Redesigning a minibinder for a Nocardia MarR-type protein

The target is an HTH marR-type domain-containing protein from Nocardia, possibly one domain of it: MSTIVGGFATLHGALRAAERSWLRHLDAALCARQLSADQWAMLSKLSDQVGVTMSELAARAQLPPSSATRHADALAERGLIFRIAAEDDRRRILIGLTKRGTELVESVRCEESRAEEELRKRIGARSHAELLRLLEMVTDVPVAD

The starting binder, an 86-residue minibinder, is: PSPEELKERDLRLFKRGFREAPEEDYEQIVVVVAKYFLQRGDLELFEEFLRDMEEFALEETAGNPEMAERLRKLFRKIAEEARREA

Modelled complex:
Amino acid sequence: MSTIVGGFATLHGALRAAERSWLRHLDAALCARQLSADQWAMLSKLSDQVGVTMSELAARAQLPPSSATRHADALAERGLIFRIAAEDDRRRILIGLTKRGTELVESVRCEESRAEEELRKRIGARSHAELLRLLEMVTDVPVAD
Amino acid sequence: PSPEELKERDLRLFKRGFREAPEEDYEQIVVVVAKYFLQRGDLELFEEFLRDMEEFALEETAGNPEMAERLRKLFRKIAEEARREA
Repeated sequence: MSTIVGGFATLHGALRAAERSWLRHLDAALCARQLSADQWAMLSKLSDQVGVTMSELAARAQLPPSSATRHADALAERGLIFRIAAEDDRRRILIGLTKRGTELVESVRCEESRAEEELRKRIGARSHAELLRLLEMVTDVPVAD
Repeated sequence: PSPEELKERDLRLFKRGFREAPEEDYEQIVVVVAKYFLQRGDLELFEEFLRDMEEFALEETAGNPEMAERLRKLFRKIAEEARREA
């Protein structure tokens, strides 16, 4: 660790540097598991929210329906998701994680947890909690409607 | 078709999808379908699905007592949770 490194001049610069470092952890974990970012977006939403339709999943992962369908096909072929189709309305296709899919998502989240713990060890638990609190304060949070 | 007819059709399709799935995914499928119905306020359809699929799944796992017991506990927990939230 160098004591010559100057502080960041702006919040924007600091956030960019921190984000780049954090994304390397996620990208490595996804690459190791042969997942694209779009596939991860779908899998992580399925982990966060149970009982979603294909239409709901596409919207929440911020994917066009055709892209979401292509990724769902690939994930199903790998045995990571299951689909239960309604015959005459593709928007009523239920999507969920299989046991393998759940384990894969948990393994990625485990890698993220390790990175979070390493940060906590590096800067201390008190500083870590304060950093998160301050970031919440500076985040442009939508006005509650 | 009427909203009631659509719900009954969905139930039939979900039961078929469950029956066609591998045993190892039964737990995840039951949870997903149950939450689907609960989120839509369809407690009666949820309970019908659980009853029918519990019977089917126990028959299909008769050669695997550990799986059968896990499924019994899971279905009981889901039914209990649903009644509490209804």

All structures and outcomes here are computed predictions, not measurements.

1. The first trial is L13H+D25Y. Binder L13, in helix 1, rests against target A86 and E87, while binder D25, in helix 2, touches target T98. In simulations of the complex, the variant is predicted to bind far less favorably than the starting design. It has no reliable placement on the target. A bulky tyrosine may not fit where a short aspartate sat, but the two replacements cannot be judged separately.

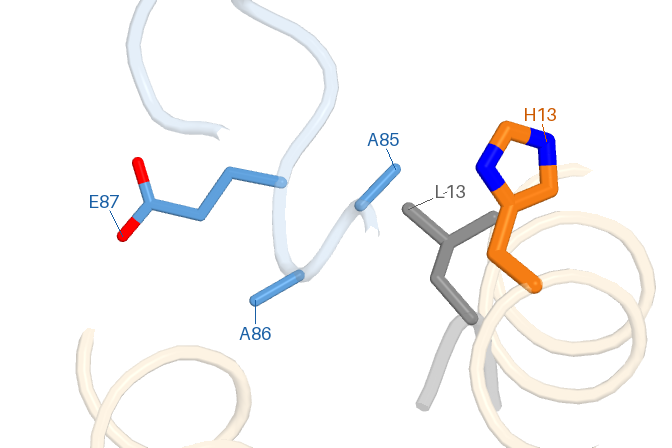
L13H near target A85, A86 and E87, with the old side chain gray, the new one orange and target residues blue. Throughout, dashed lines are the polar contacts of just the one model drawn; the text goes by what most predictions agree on, which may be fewer bonds.

2. M67R changes a methionine in the binder's helix 4 that has no consistent contact with the target. When you put it into the binder, predicted affinity holds about level. The arginine makes no lasting contact either, which probably explains why the added charge matters so little. The starting design remains the running best.

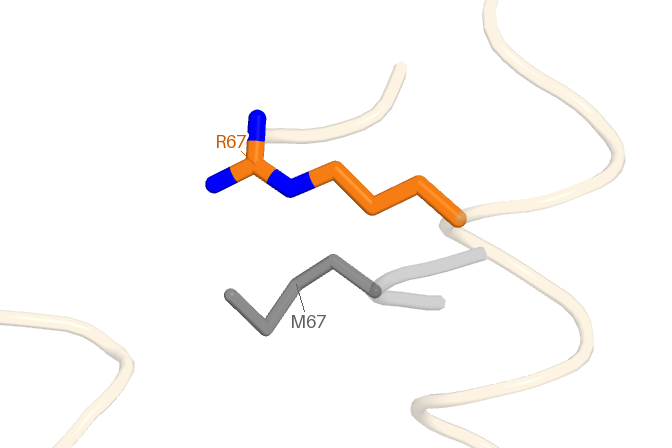
M67R, with the old binder laid onto the new pose and no target residue near enough to draw.

3. I29P+E55R alters binder I29, which lies against target F82 from helix 2, and binder E55, which makes no regular target contact from helix 3. With this pair, the binder ends up with far weaker predicted binding, and its position becomes uncertain. Proline lacks the backbone NH needed for helical hydrogen bonding, so it may distort helix 2, though the charge reversal could also contribute. Both are dropped.

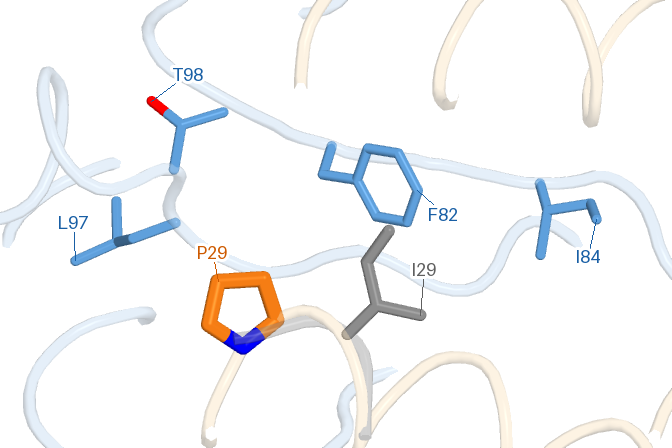
I29P beside target F82, I84, L97 and T98.

4. F14H+I29L replaces binder F14, which meets I84 and L94 on the target's strands, and again I29, the partner of target F82. Against the running best, the pair is predicted to leave a poorer binder. No dependable pose emerges. Histidine is more polar than phenylalanine and leucine branches differently from isoleucine, so either might suit these hydrophobic neighbors less well. Neither is kept.

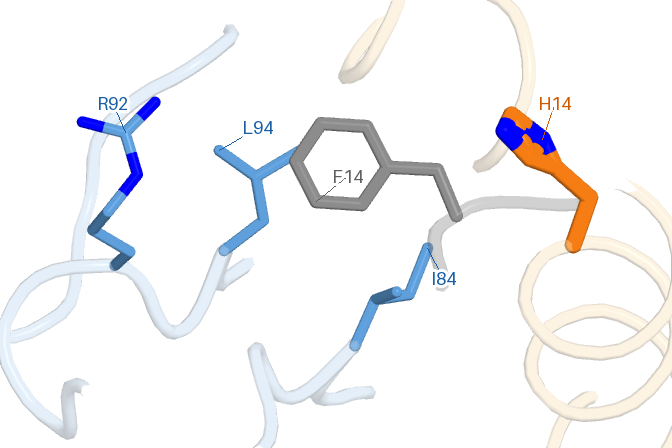
F14H near target I84, R92 and L94, with the variant laid onto the earlier design's pose.

5. L13H+R40Y replaces binder L13, beside target A86 and E87, and binder R40, whose salt bridge links helix 2 to target E56. In simulations, this variant is predicted to bind far more favorably, and it becomes the running best. H13 touches target A86, while Y40 finds no stable partner. Binder Y36 now meets target G51, and binder Q39 hydrogen-bonds to that glycine's backbone. Binder R9 loses its salt bridge to target D88, and F14 leaves target I84 and L94. The binder may be seated better overall, but neither replacement can take the credit alone. Since H13 is tolerated here, D25Y is the likelier problem in trial 1.

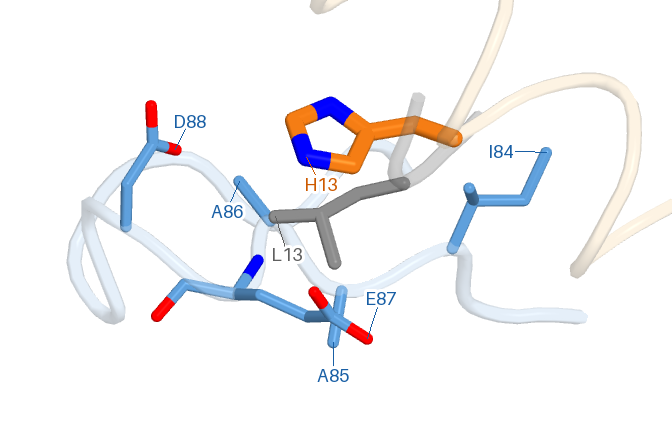
L13H beside the target stretch from I84 to D88.

6. R16T+V33I changes binder R16, which now lies against target E87 and forms a salt bridge with it, and binder V33, which grazes target I84 and L94. When you make both replacements, predicted affinity falls. T16 loses touch with the target, and binder Y36 leaves G51. Binder I33 and I29 now contact target I84, and binder R12 pairs with target D88. These gains may not repay the lost bridge to E87, which a short, neutral threonine cannot make. The pair is discarded.

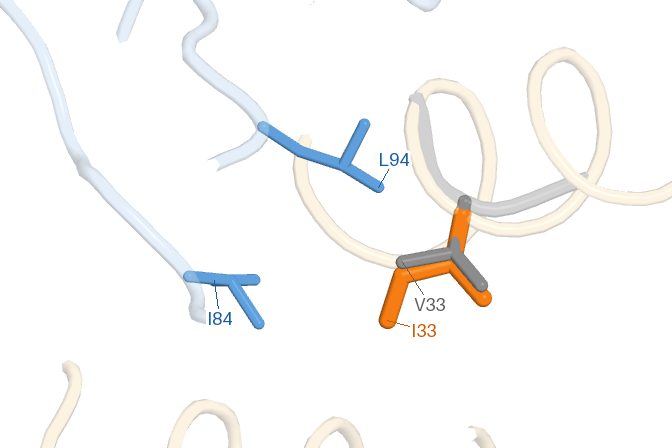
V33I next to target I84 and L94.

7. K35L replaces a lysine in the binder's helix 2 that leans on target V50. The binder ends up with worse modelled binding, so K35 stays. Leucine still touches V50, and the contacts do not explain the loss. Lysine may simply suit this spot by offering a flexible carbon chain to the valine and a charged tip to water.

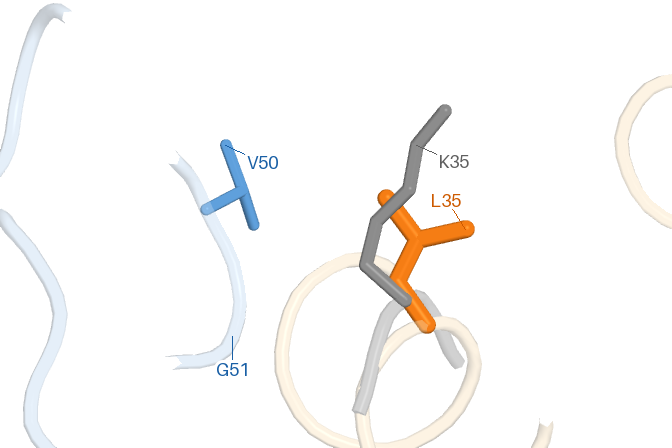
K35L next to target V50 and G51.

8. D25E lengthens binder D25, which at this stage touches target T98 and hydrogen-bonds to the backbone of target K99. Against the running best, it is predicted to leave a far poorer binder. Glutamate keeps the charge and both contacts, but the pose shifts. Its extra methylene probably forces the binder to move to preserve the hydrogen bond. Even a conservative replacement can be costly when its partner is a backbone with little freedom to adjust. D25 is retained.

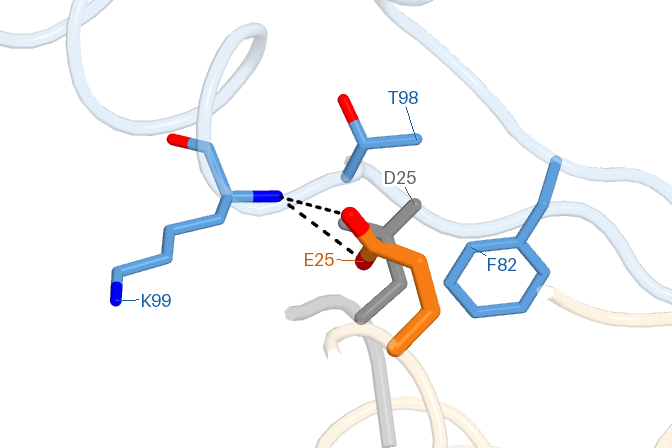
D25E with target F82, T98 and K99.

9. I29V+Q39R changes binder I29, against target F82, and binder Q39, which hydrogen-bonds to the backbone of target G51. In simulations, the variant is expected to bind more favorably, and both replacements enter the running best. The smaller V29 still reaches F82. R39 keeps the hydrogen bond and adds a salt bridge to target E56, the partner R40 once had. Arginine's long, charged side chain can serve both sites, a plausible source of the gain, although V29 may share in it.

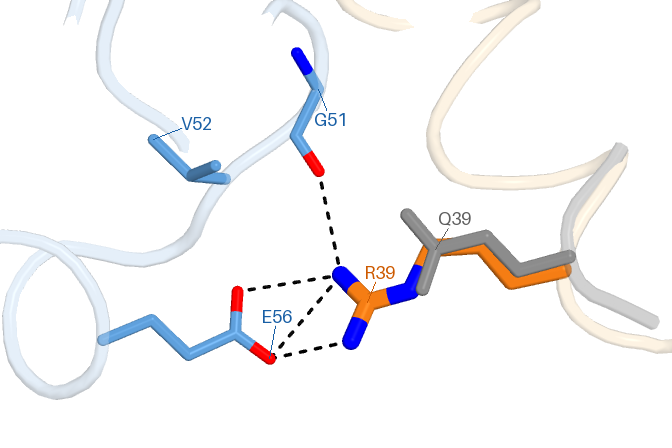
Q39R with target G51, V52 and E56.

10. H13I+G17W changes helix 1. Binder H13 contacts target A86 and E87 and hydrogen-bonds to the E87 backbone, while binder G17 only brushes target I84. When you introduce the pair, predicted affinity drops. I13 retains just the A86 contact, W17 lies against target R83 and I84, and binder R70 comes close to the similarly charged target K99. The lost hydrogen bond, the tryptophan's bulk or charge repulsion could each be responsible. The running best stands.

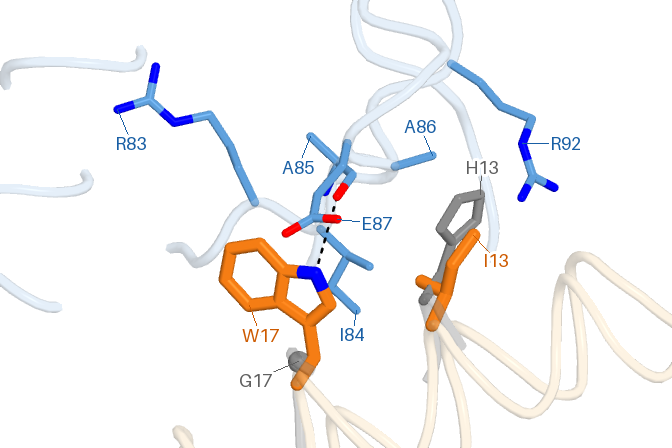
H13I+G17W beside target R83 to E87 and R92.

11. V32F enlarges binder V32, which sits among target V50, F82 and L94. The binder ends up with far worse computed binding, and V32 stays. The ring reaches target G51, F82, I84, L94, I95 and G96, and binder F14 regains I84 and L94. However, binder Q28 loses target F82 and binder Y36 loses target T53. The ring probably wedges helix 2 out of its preferred seat, so touching more of the target need not mean fitting it better.

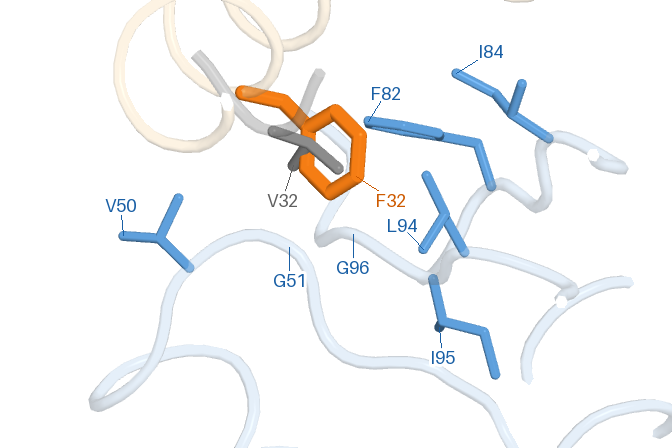
V32F among target V50, G51, F82, I84 and L94 to G96.

12. E24T+D25S replaces binder E24, in faint contact with target K99, and binder D25, which touches T98 and bonds to the K99 backbone. Against the running best, the pair is predicted to leave a much poorer binder and is dropped. T24 still skims K99, while S25 touches T98 without the hydrogen bond. Binder D10 and H13 gain bonds to target R92, but H13 loses its bond to the E87 backbone, and binder R70 approaches K99. Serine may be too short for aspartate's role, and removing both negative charges near a lysine may add to the cost.

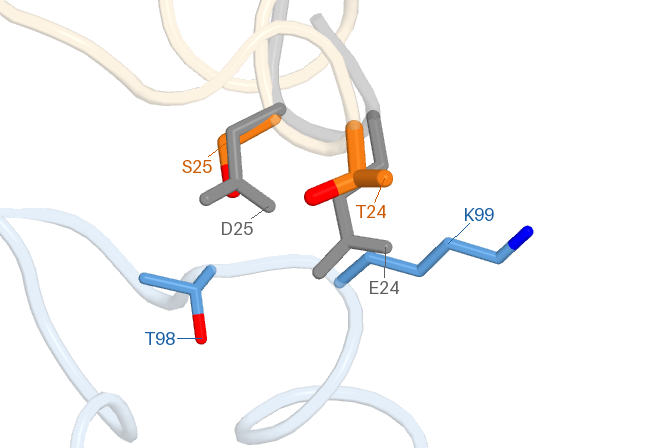
E24T+D25S beside target T98 and K99.

13. H13Q acts alone on binder H13, which touches target A86 and E87 and bonds to the E87 backbone. In simulations, the variant is predicted to bind more favorably, and it becomes the running best. Q13 hydrogen-bonds to the backbones of target I84 and R92, bonds further with R92, and nestles against I84, A85, A86 and L94. Glutamine's flexible chain ends in an amide that both donates and accepts hydrogen bonds, which likely suits the backbone groups available here better than a rigid ring does.

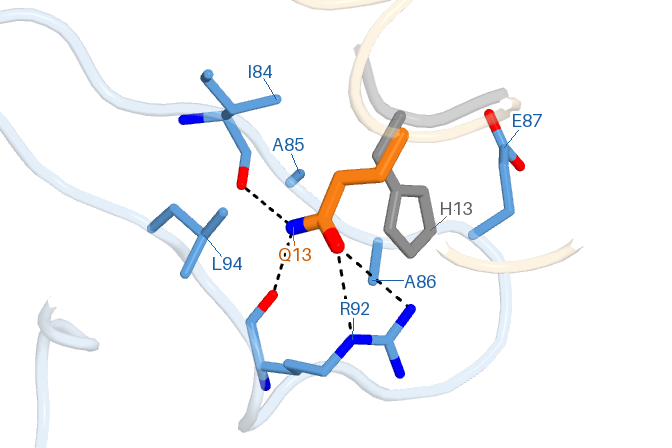
H13Q with target I84 to E87, R92 and L94.

14. V33W+R39Y replaces binder V33, lightly touching target I84 and L94, and binder R39, which links the target's G51 backbone and E56. When you put both in, predicted affinity falls steeply, and the binder cannot be placed with confidence. Tryptophan may crowd the target's strands, and tyrosine cannot form the salt bridge, but their shares are unknown. Both are rejected.

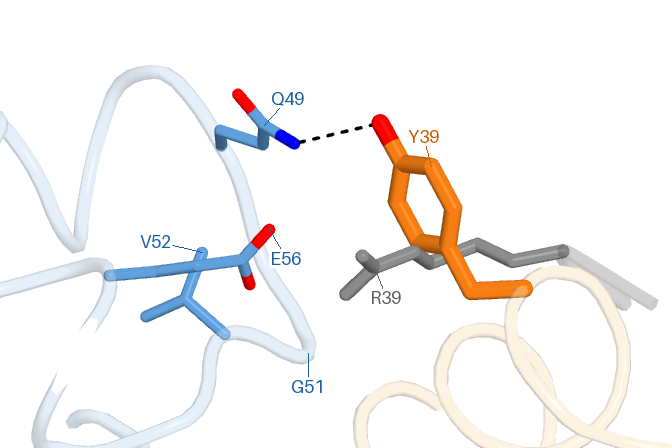
R39Y near target Q49, G51, V52 and E56.

15. E24K reverses the charge of binder E24, which only just reaches target K99. The binder ends up with about the same modelled binding as before. K24 remains marginal to the interface, binder V32 picks up target L94, and binder R70 nears K99. The charge at position 24 seems to matter little, which points toward D25S as the larger problem in trial 12. The running best keeps E24.

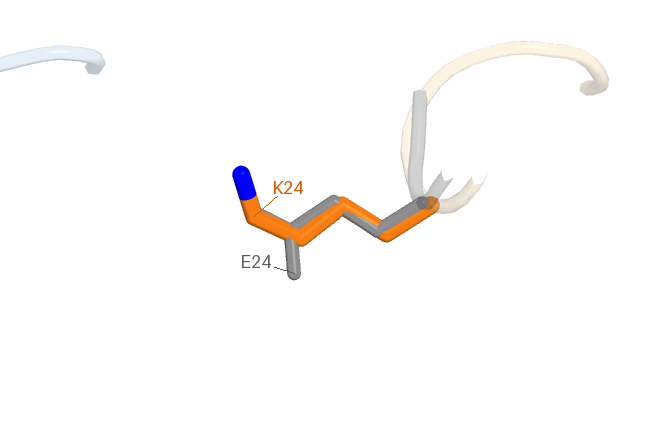
E24K, with no target residue close enough to draw.

16. D25Q+V29I changes binder D25, at target T98 and the K99 backbone, and binder V29, against target F82. Compared with the running best, the pair is predicted to leave a far poorer binder, with no trustworthy pose. Earlier designs accommodated I29, so suspicion falls on glutamine, which shares glutamate's extra length and lacks the charge. That remains an inference, and neither replacement is kept.

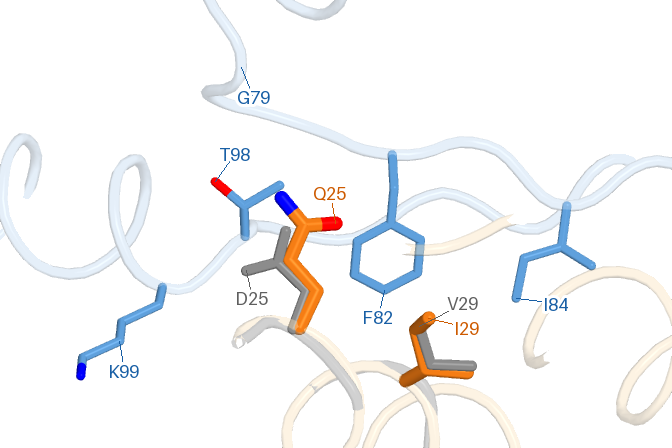
D25Q+V29I near target F82, I84, T98 and K99, with the variant laid onto the earlier design's pose.

17. G17T+V32T replaces binder G17, at the fringe of target I84, and binder V32, against target V50 and F82. In simulations, the variant is expected to bind less favorably, and it is set aside. T17 contacts I84, while T32 keeps F82 but loses V50. Binder V31 now meets V50 and E24 meets target K99, but binder R9 leaves target R92 and Q13 loses its bonds to the I84 and R92 backbones. A hydroxyl may suit the hydrophobic site at 32 poorly, or T17 may push Q13 out of place.

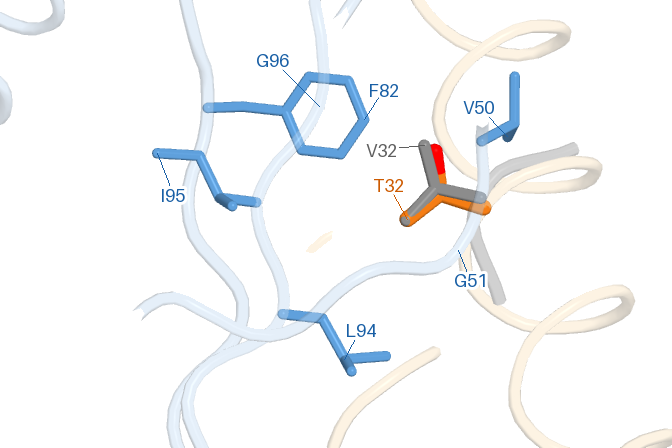
V32T among target V50, G51, F82 and L94 to G96.

The best design overall comes from trial 13 and carries L13Q+I29V+Q39R+R40Y. It has a confidently modelled interface and is predicted to bind far better than the starting design.

Its sequence is: PSPEELKERDLRQFKRGFREAPEEDYEQVVVVVAKYFLRYGDLELFEEFLRDMEEFALEETAGNPEMAERLRKLFRKIAEEARREA

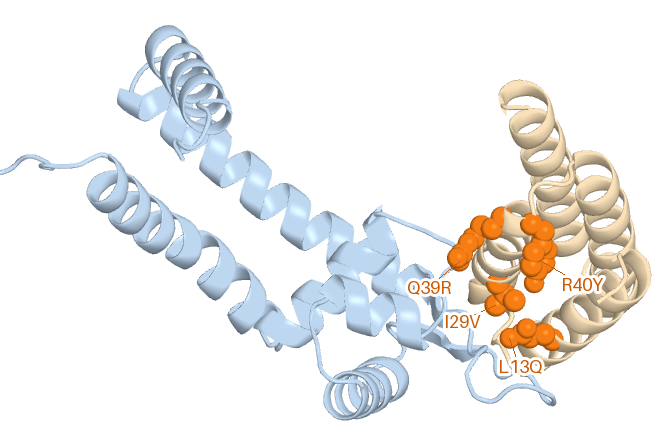
The final complex, with the target pale blue, the binder pale orange and side chains that differ from the start as orange spheres.

Against this target, the predictions favor a compact hydrophobic center flanked by well-placed polar groups. On the binder's helix 2, valines at 29 and 32 cover target F82 and V50. Q28 lies against target F82, T98 and K99, K35 against V50, and Y36 against G51, T53, R92 and L94. At one end, position 25 favors aspartate, with the reach to bond to the target's K99 backbone. At the other, arginine at 39 joins the target's G51 backbone to E56. On helix 1, glutamine at 13 bonds to the target's I84 and R92 backbones, and arginine at 16 pairs with target E87.

The predictions argue against lengthening D25, an aromatic ring at 32 and leucine at 35. Paired replacements also suggest caution with any other residue at 25, proline in helix 2, larger side chains at 17 or 33, a polar one at 32, and the loss of R16 or R39. Binder positions 24 and 67 appear tolerant of the charge changes tried.